# Editing a minibinder against a Rickettsia membrane protein

The target is a membrane protein from an unclassified Rickettsia, or possibly one domain of it.

Target sequence: MKHYIWLTIISCLVINYCSTIYASDTNVDNRFDAKIAIVDVQSVLEHSAAIQSIRKTVEQIGKQIRQDLSKKDIELKKIDNLLMEKRNSVSESAFEQEVNAFNKKVNIAQKEIQDRKARLEQSHAEGIGKVQETIIKIINDLAEKHNLDLVIPNTQILFAKNTLNITQEVIAELNNQLKHVIIKYE

Starting minibinder: MSRKEKRAERILKLGREALERAEKHGELSEILVRHFLDFAEKVLSKPDEVDDRTFNYFEFRFKVYLKQLR

This is the structural model for those sequences.
Amino acid sequence: MKHYIWLTIISCLVINYCSTIYASDTNVDNRFDAKIAIVDVQSVLEHSAAIQSIRKTVEQIGKQIRQDLSKKDIELKKIDNLLMEKRNSVSESAFEQEVNAFNKKVNIAQKEIQDRKARLEQSHAEGIGKVQETIIKIINDLAEKHNLDLVIPNTQILFAKNTLNITQEVIAELNNQLKHVIIKYE
Amino acid sequence: MSRKEKRAERILKLGREALERAEKHGELSEILVRHFLDFAEKVLSKPDEVDDRTFNYFEFRFKVYLKQLR
Repeated sequence: MKHYIWLTIISCLVINYCSTIYASDTNVDNRFDAKIAIVDVQSVLEHSAAIQSIRKTVEQIGKQIRQDLSKKDIELKKIDNLLMEKRNSVSESAFEQEVNAFNKKVNIAQKEIQDRKARLEQSHAEGIGKVQETIIKIINDLAEKHNLDLVIPNTQILFAKNTLNITQEVIAELNNQLKHVIIKYE
Repeated sequence: MSRKEKRAERILKLGREALERAEKHGELSEILVRHFLDFAEKVLSKPDEVDDRTFNYFEFRFKVYLKQLR
């Protein structure tokens, strides 16, 4: 009776300890049985209608900024030419005030152009980020659908069987869900 | 070299320095400083025909550019 009780206590402790060890060993074994896919992210972006839409919109806005620069150039040159004509017609003090006001106007206009370019660059980056977020969501959905444990970009791989490659499925789903991205610019 | 020729040369040197700073500052600043420098170069190409008020005008304009651009 006492001998069996002691053996029973040792068996319970061994079972609990072995359960912890087996869970750790089972986790090691599961690592090597993982179901894996690969994605060519560069190819996904290159074939994205949303990315092409963003590039077209950024190009159009960039052209508008260049046109506005040209208009400011013409307008400010006219003011400068009038200032050059007035240099002998007004007091030196009044002329200095007009020169300083003109240069301030040039600096304000220059800052406005720089700010518009910076906002366009920020909006471009935000639009690209939206597409990347959608790609990640699509990859997560495909991982659930196909019981994938890991998805690796092809740039991290020397070789994988083509049967592991889900790039075309990601492209198709991306273009089905997201055809264009609105660029917030102003 | 005459006094007016030396003064014209000094003013145009200020103008070229102002253009260098404007090129680093931005496109619109560069365009407008270059436009003004081209005008100054044309007028100061005949420095003996230039009065003191016109020399003062160009010198002042370039000095204001140099102050505002750095």

All structures and effects here are computed rather than measured, and come from comparing predicted interfaces.

Variant 1. G26L, E27Y and F39I, applied to the starting design, are together predicted to diminish binding. The binder gives up Glu27's salt bridge to target Lys117, a flexible loop glycine, and the Phe39 ring that rests on target Met84. The variant cannot be placed reliably, so the cause is unclear. The start remains the template, the best design so far on which edits are made.

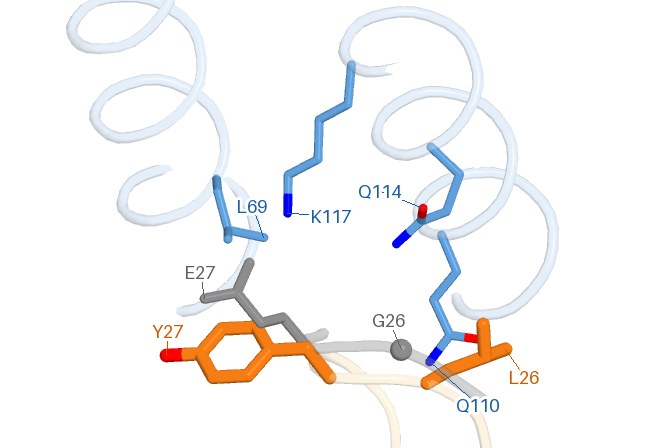
E27Y and G26L near target Leu69, Gln110, Gln114 and Lys117, with old side chains gray, new ones orange and target residues blue. Throughout, dashed lines are the polar contacts of just the one model drawn; the text follows the consensus of the predictions, so the two can differ.

Variant 2. L28M, Y57A and R61I are predicted to diminish binding sharply. In the template, Leu28 nestles among target Leu69, Asp73, Leu76, Ala109 and Gln110. Binder Tyr57 lies against target Met84, Arg87 and Phe95, and binder Arg61 pairs with target Asp80. All three sites change at once, and no dependable arrangement emerges.

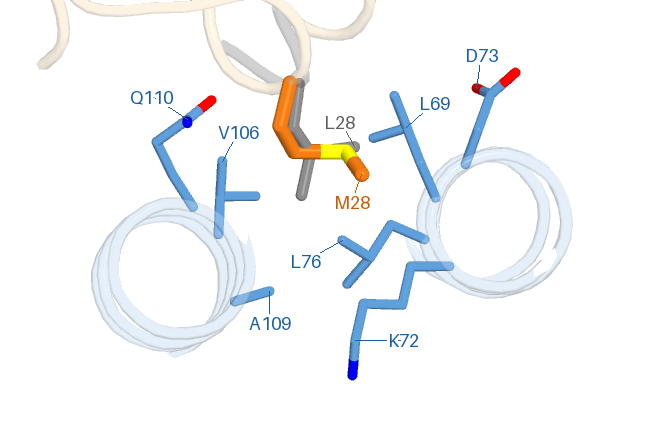
L28M laid onto the template's pose, among target Leu69, Asp73, Leu76, Ala109 and Gln110.

Variant 3. With E27Q and Y57G, predicted binding is greatly diminished. Glutamine lacks the charge that pairs with target Lys117, while glycine removes the ring beside target Phe95 and may loosen the binder's third helix. Either could explain why the variant's position is uncertain.

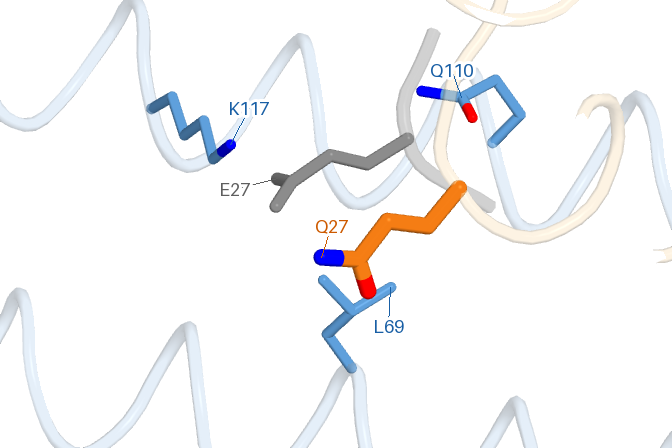
E27Q superimposed on the template's pose, near target Leu69, Gln110 and Lys117.

Variant 4. L28N alone is predicted to diminish binding severely. Asparagine is close to leucine in size but polar, and the binder no longer docks convincingly. The site around target Leu76 and Ala109 probably needs a hydrophobic occupant.

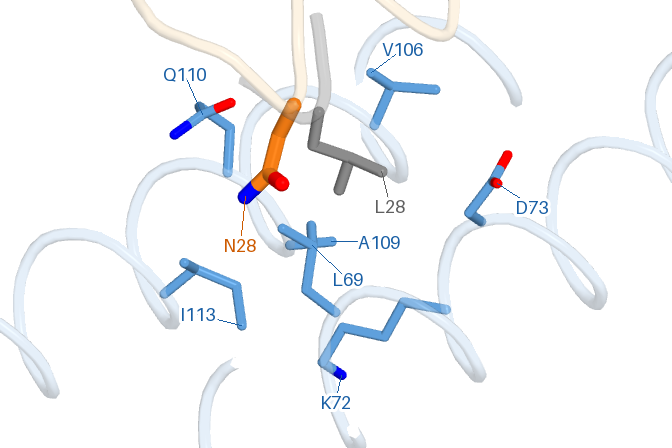
L28N laid onto the template's pose, near target Leu69, Val106, Ala109 and Gln110.

Variant 5. V64T leaves predicted binding about the same and is not kept. Binder Val64 leans on target Asn103, whereas the similarly shaped threonine only grazes Asn100 and Asn103. These polar neighbours appear to tolerate a hydroxyl without rewarding it.

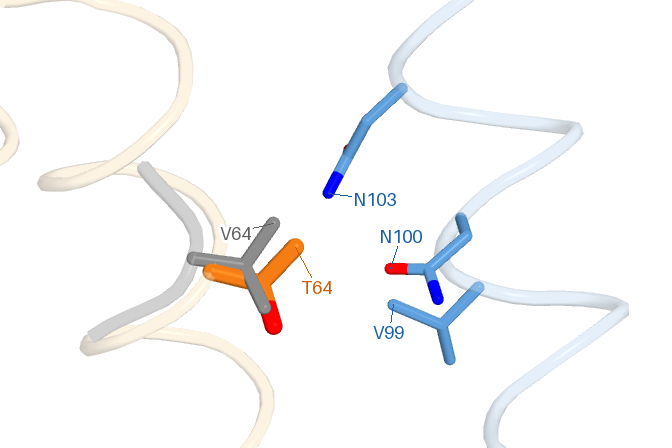
V64T beside target Val99, Asn100 and Asn103.

Variant 6. I31Y, F60Y and Q68N are predicted to boost binding, and this variant becomes the template. Binder Tyr31 settles against target Asp73, which isoleucine hardly reaches. Tyr60 keeps the contacts with target Glu96 and Val99 and adds Phe95. Asn68 trades a hydrogen bond to target Asn107 for packing against Asn103, and binder Arg53 gains a hydrogen bond to target Asn88. Broader packing may explain the gain, but no single edit can be credited.

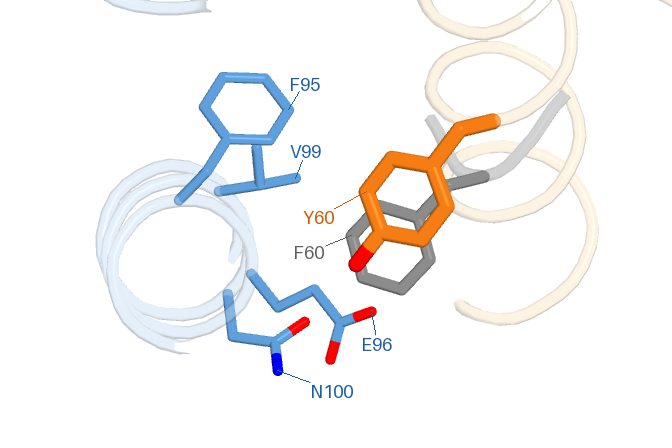
F60Y beside target Phe95, Glu96, Val99 and Asn100.

Variant 7. Y60H is predicted to diminish binding heavily. A smaller, more polar ring replaces the tyrosine, and the complex becomes uncertain. Since both phenylalanine and tyrosine are accommodated, the target patch around Val99 seems to need a larger, more hydrophobic ring.

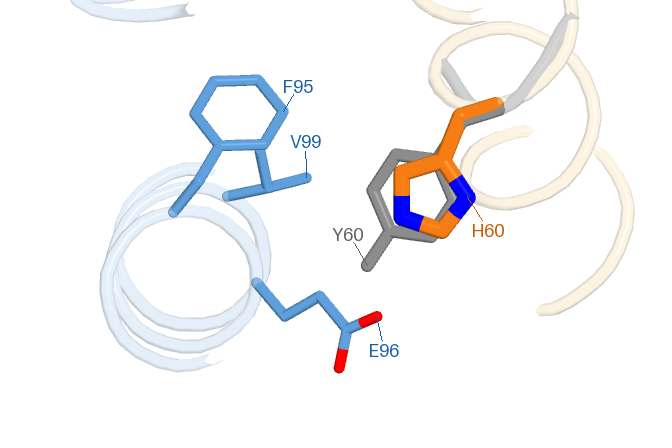
Y60H superimposed on the template's pose, beside target Phe95, Glu96 and Val99.

Variant 8. Combining L28F and R61I greatly diminishes modelled binding. Phenylalanine may crowd the space that binder Leu28 fills, and isoleucine cannot form Arg61's salt bridge with target Asp80. Without a trustworthy structure, both remain possibilities.

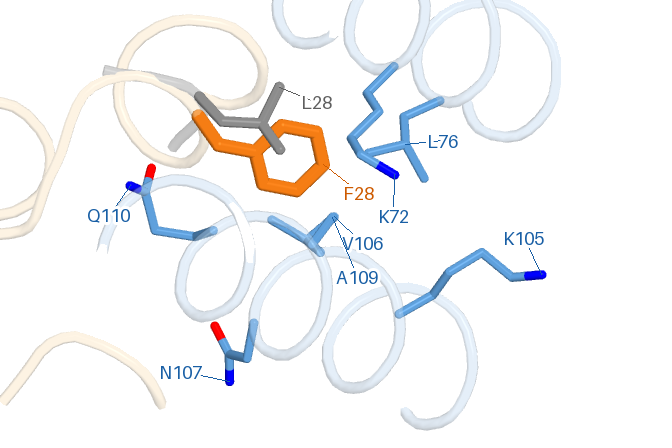
L28F laid onto the template's pose, among target Lys72, Leu76, Val106, Ala109 and Gln110.

Variant 9. Y31H and R70Q bring a predicted boost in binding, and both enter the template. Binder His31 sits against target Asp73 as tyrosine does, and position 70 has no lasting contact with the target in either form. The contacts do not explain the gain.

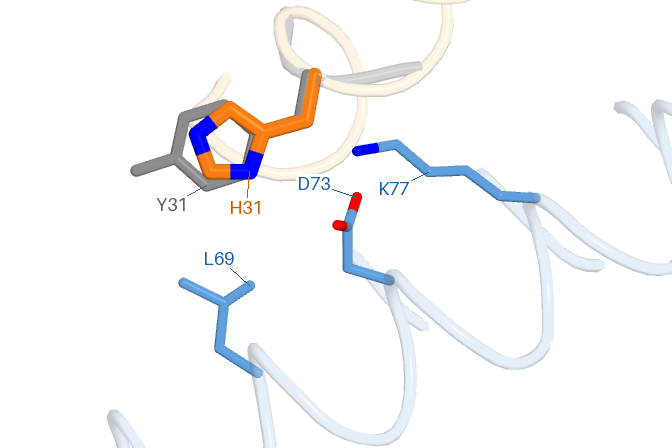
Y31H near target Leu69, Asp73 and Lys77.

Variant 10. H25N is predicted to diminish binding. The binder's backbone hydrogen bond to target Gln114 survives, but the histidine's contact with target Gln110 disappears. A ring may cover this surface better than a short amide.

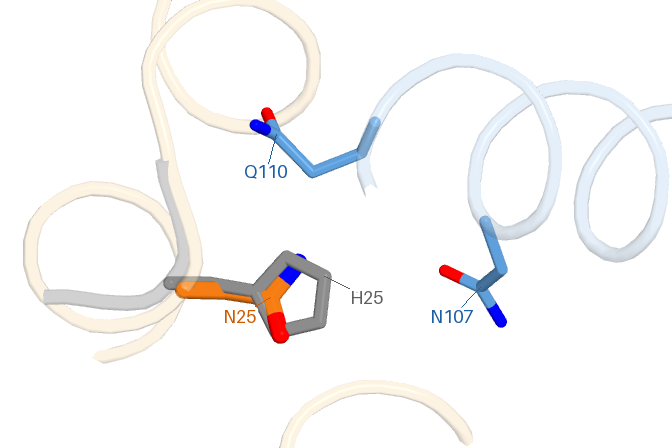
H25N near target Asn107 and Gln110.

Variant 11. R61L by itself diminishes predicted binding drastically. Binder Arg61 both touches target Val99 and forms the salt bridge with Asp80. Leucine offers only hydrophobic bulk, and the variant finds no reliable placement. This suggests that the charge pair matters, in keeping with both variants containing R61I.

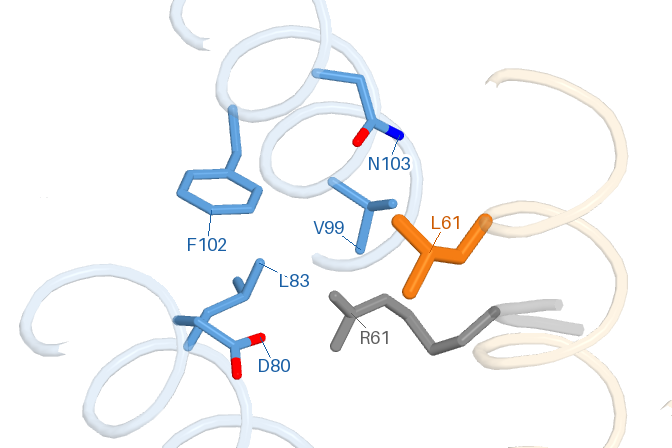
R61L among target Asp80, Leu83, Val99, Phe102 and Asn103.

Variant 12. L66I makes little difference to predicted binding, so the template stays. Neither side chain engages the target steadily, and exchanging such similar residues presumably leaves the binder's helix undisturbed.

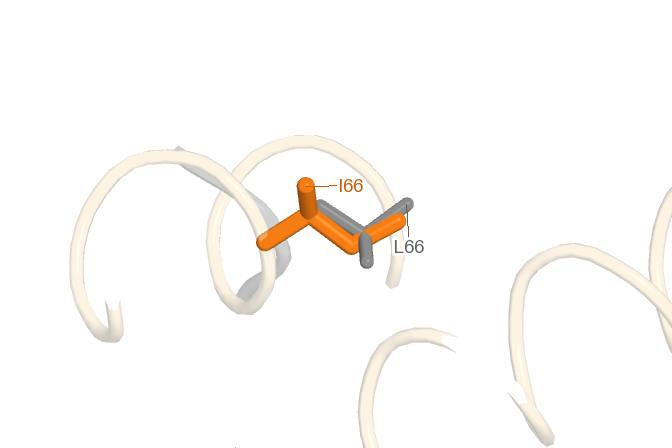
L66I, with no target residue close enough to be drawn.

Variant 13. F36L is predicted to boost binding and is carried forward. Both the old and new side chains merely brush target Asp80, but binder Tyr57 now also reaches target Leu83. The benefit may be indirect, with the smaller residue letting nearby side chains settle closer.

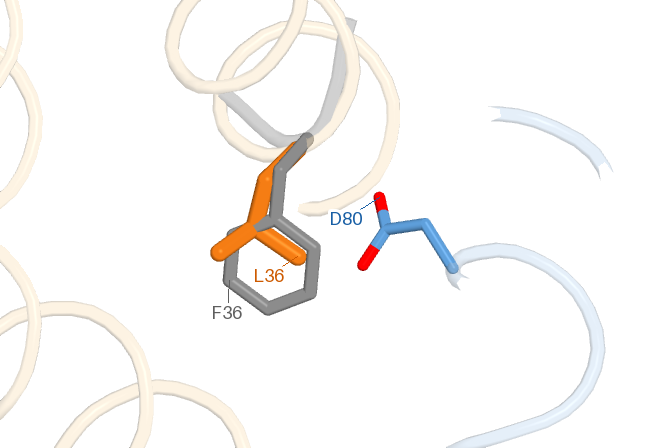
F36L beside target Asp80.

Variant 14. Together, G26S and K67E diminish expected binding. Binder Ser26 gains contact with target Gln110, but its neighbours suffer: His25 and Glu27 lose their backbone hydrogen bonds to target Gln114 and Gln110, and Leu28 parts from target Lys72. Glycine may permit a loop shape that serine disfavors. Position 67 makes no steady target contact, though its charge reversal could contribute.

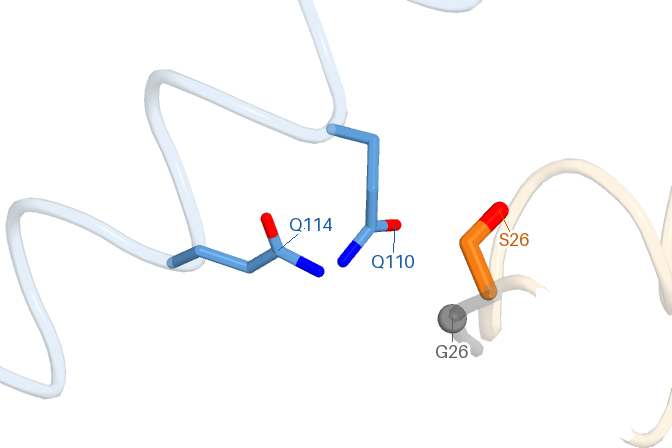
G26S near target Gln110 and Gln114.

Variant 15. After E27T and Y57L, predicted binding is roughly unchanged, and neither edit is kept. Thr27 still touches target Leu69 but loses the bonds to Gln110 and Lys117. Leu57 retains target Arg87 and Phe95 while losing Leu83 and Met84, and binder Tyr60 slips off Phe95. New contacts may compensate: binder Phe58 meets target Met84, and binder Arg53 hydrogen-bonds to the target backbone at Arg87 and Val90.

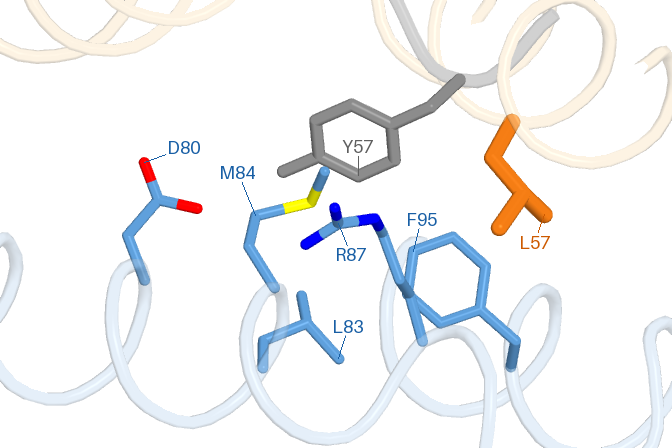
Y57L among target Leu83, Met84, Arg87 and Phe95.

Variant 16. H25K, S29A and H31F are predicted to diminish binding strongly. The backbone hydrogen bonds at binder positions 25 and 29 persist, and Phe31 even adds contact with target Lys77. However, binder Leu32, Tyr57 and Tyr60 lose touch with target Lys77, Leu83 and Phe95, respectively. This suggests a shift across the interface that cannot be assigned to one edit.

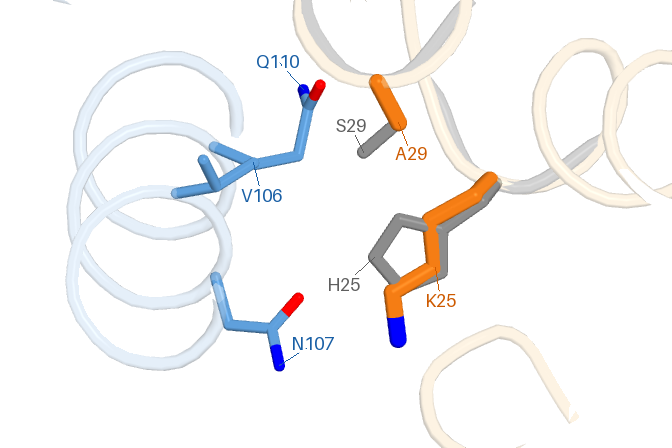
H25K and S29A near target Val106, Asn107 and Gln110.

Variant 17. H25Y has essentially no effect on predicted binding and is not adopted. Tyrosine preserves the backbone hydrogen bond to target Gln114 and lies against Gln110, while binder Tyr60 loses target Phe95. The gain and loss may cancel.

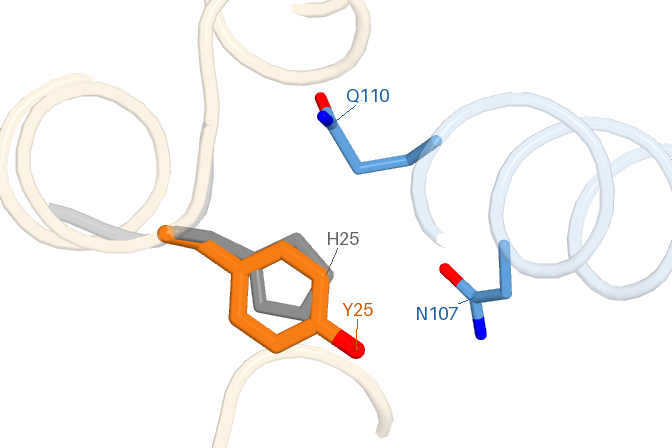
H25Y near target Asn107 and Gln110.

The best design overall is variant 13, which carries I31H, F36L, F60Y, Q68N and R70Q and is predicted to bind far better than the start.

Final sequence: MSRKEKRAERILKLGREALERAEKHGELSEHLVRHLLDFAEKVLSKPDEVDDRTFNYFEYRFKVYLKNLQ

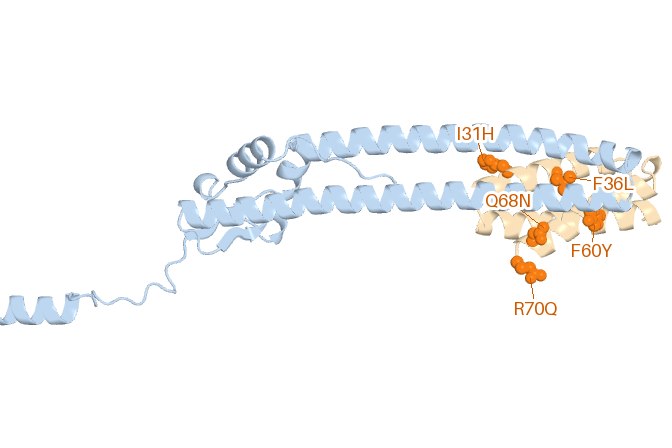
The final complex, with the target pale blue, the binder pale orange and the side chains that differ from the start as orange spheres.

Against this target, the predictions favor three binder anchors: leucine at 28 beside target Leu76 and Ala109, a large aromatic ring at 60 over target Phe95, Glu96 and Val99, and arginine at 61 paired with target Asp80. Single edits to asparagine, histidine and leucine, respectively, each bring a large predicted loss. Binder position 57 appears to need bulk against target Arg87 and Phe95. Tyrosine serves, and leucine is tolerated alongside E27T, whereas alanine and glycine appear only in combinations that fare very poorly.

Near target Gln110 and Gln114, the predictions favor keeping the binder's backbone hydrogen bonds, probably with glycine at 26 and a ring at 25, although Glu27's bonds seem dispensable when other contacts compensate. They also prefer leucine to phenylalanine at 36, and support histidine at 31, though only as tested with R70Q. Conservative edits at 64 and 66 change little. The edits most clearly to avoid are those that make the hydrophobic anchors more polar or remove the positive charge facing target Asp80.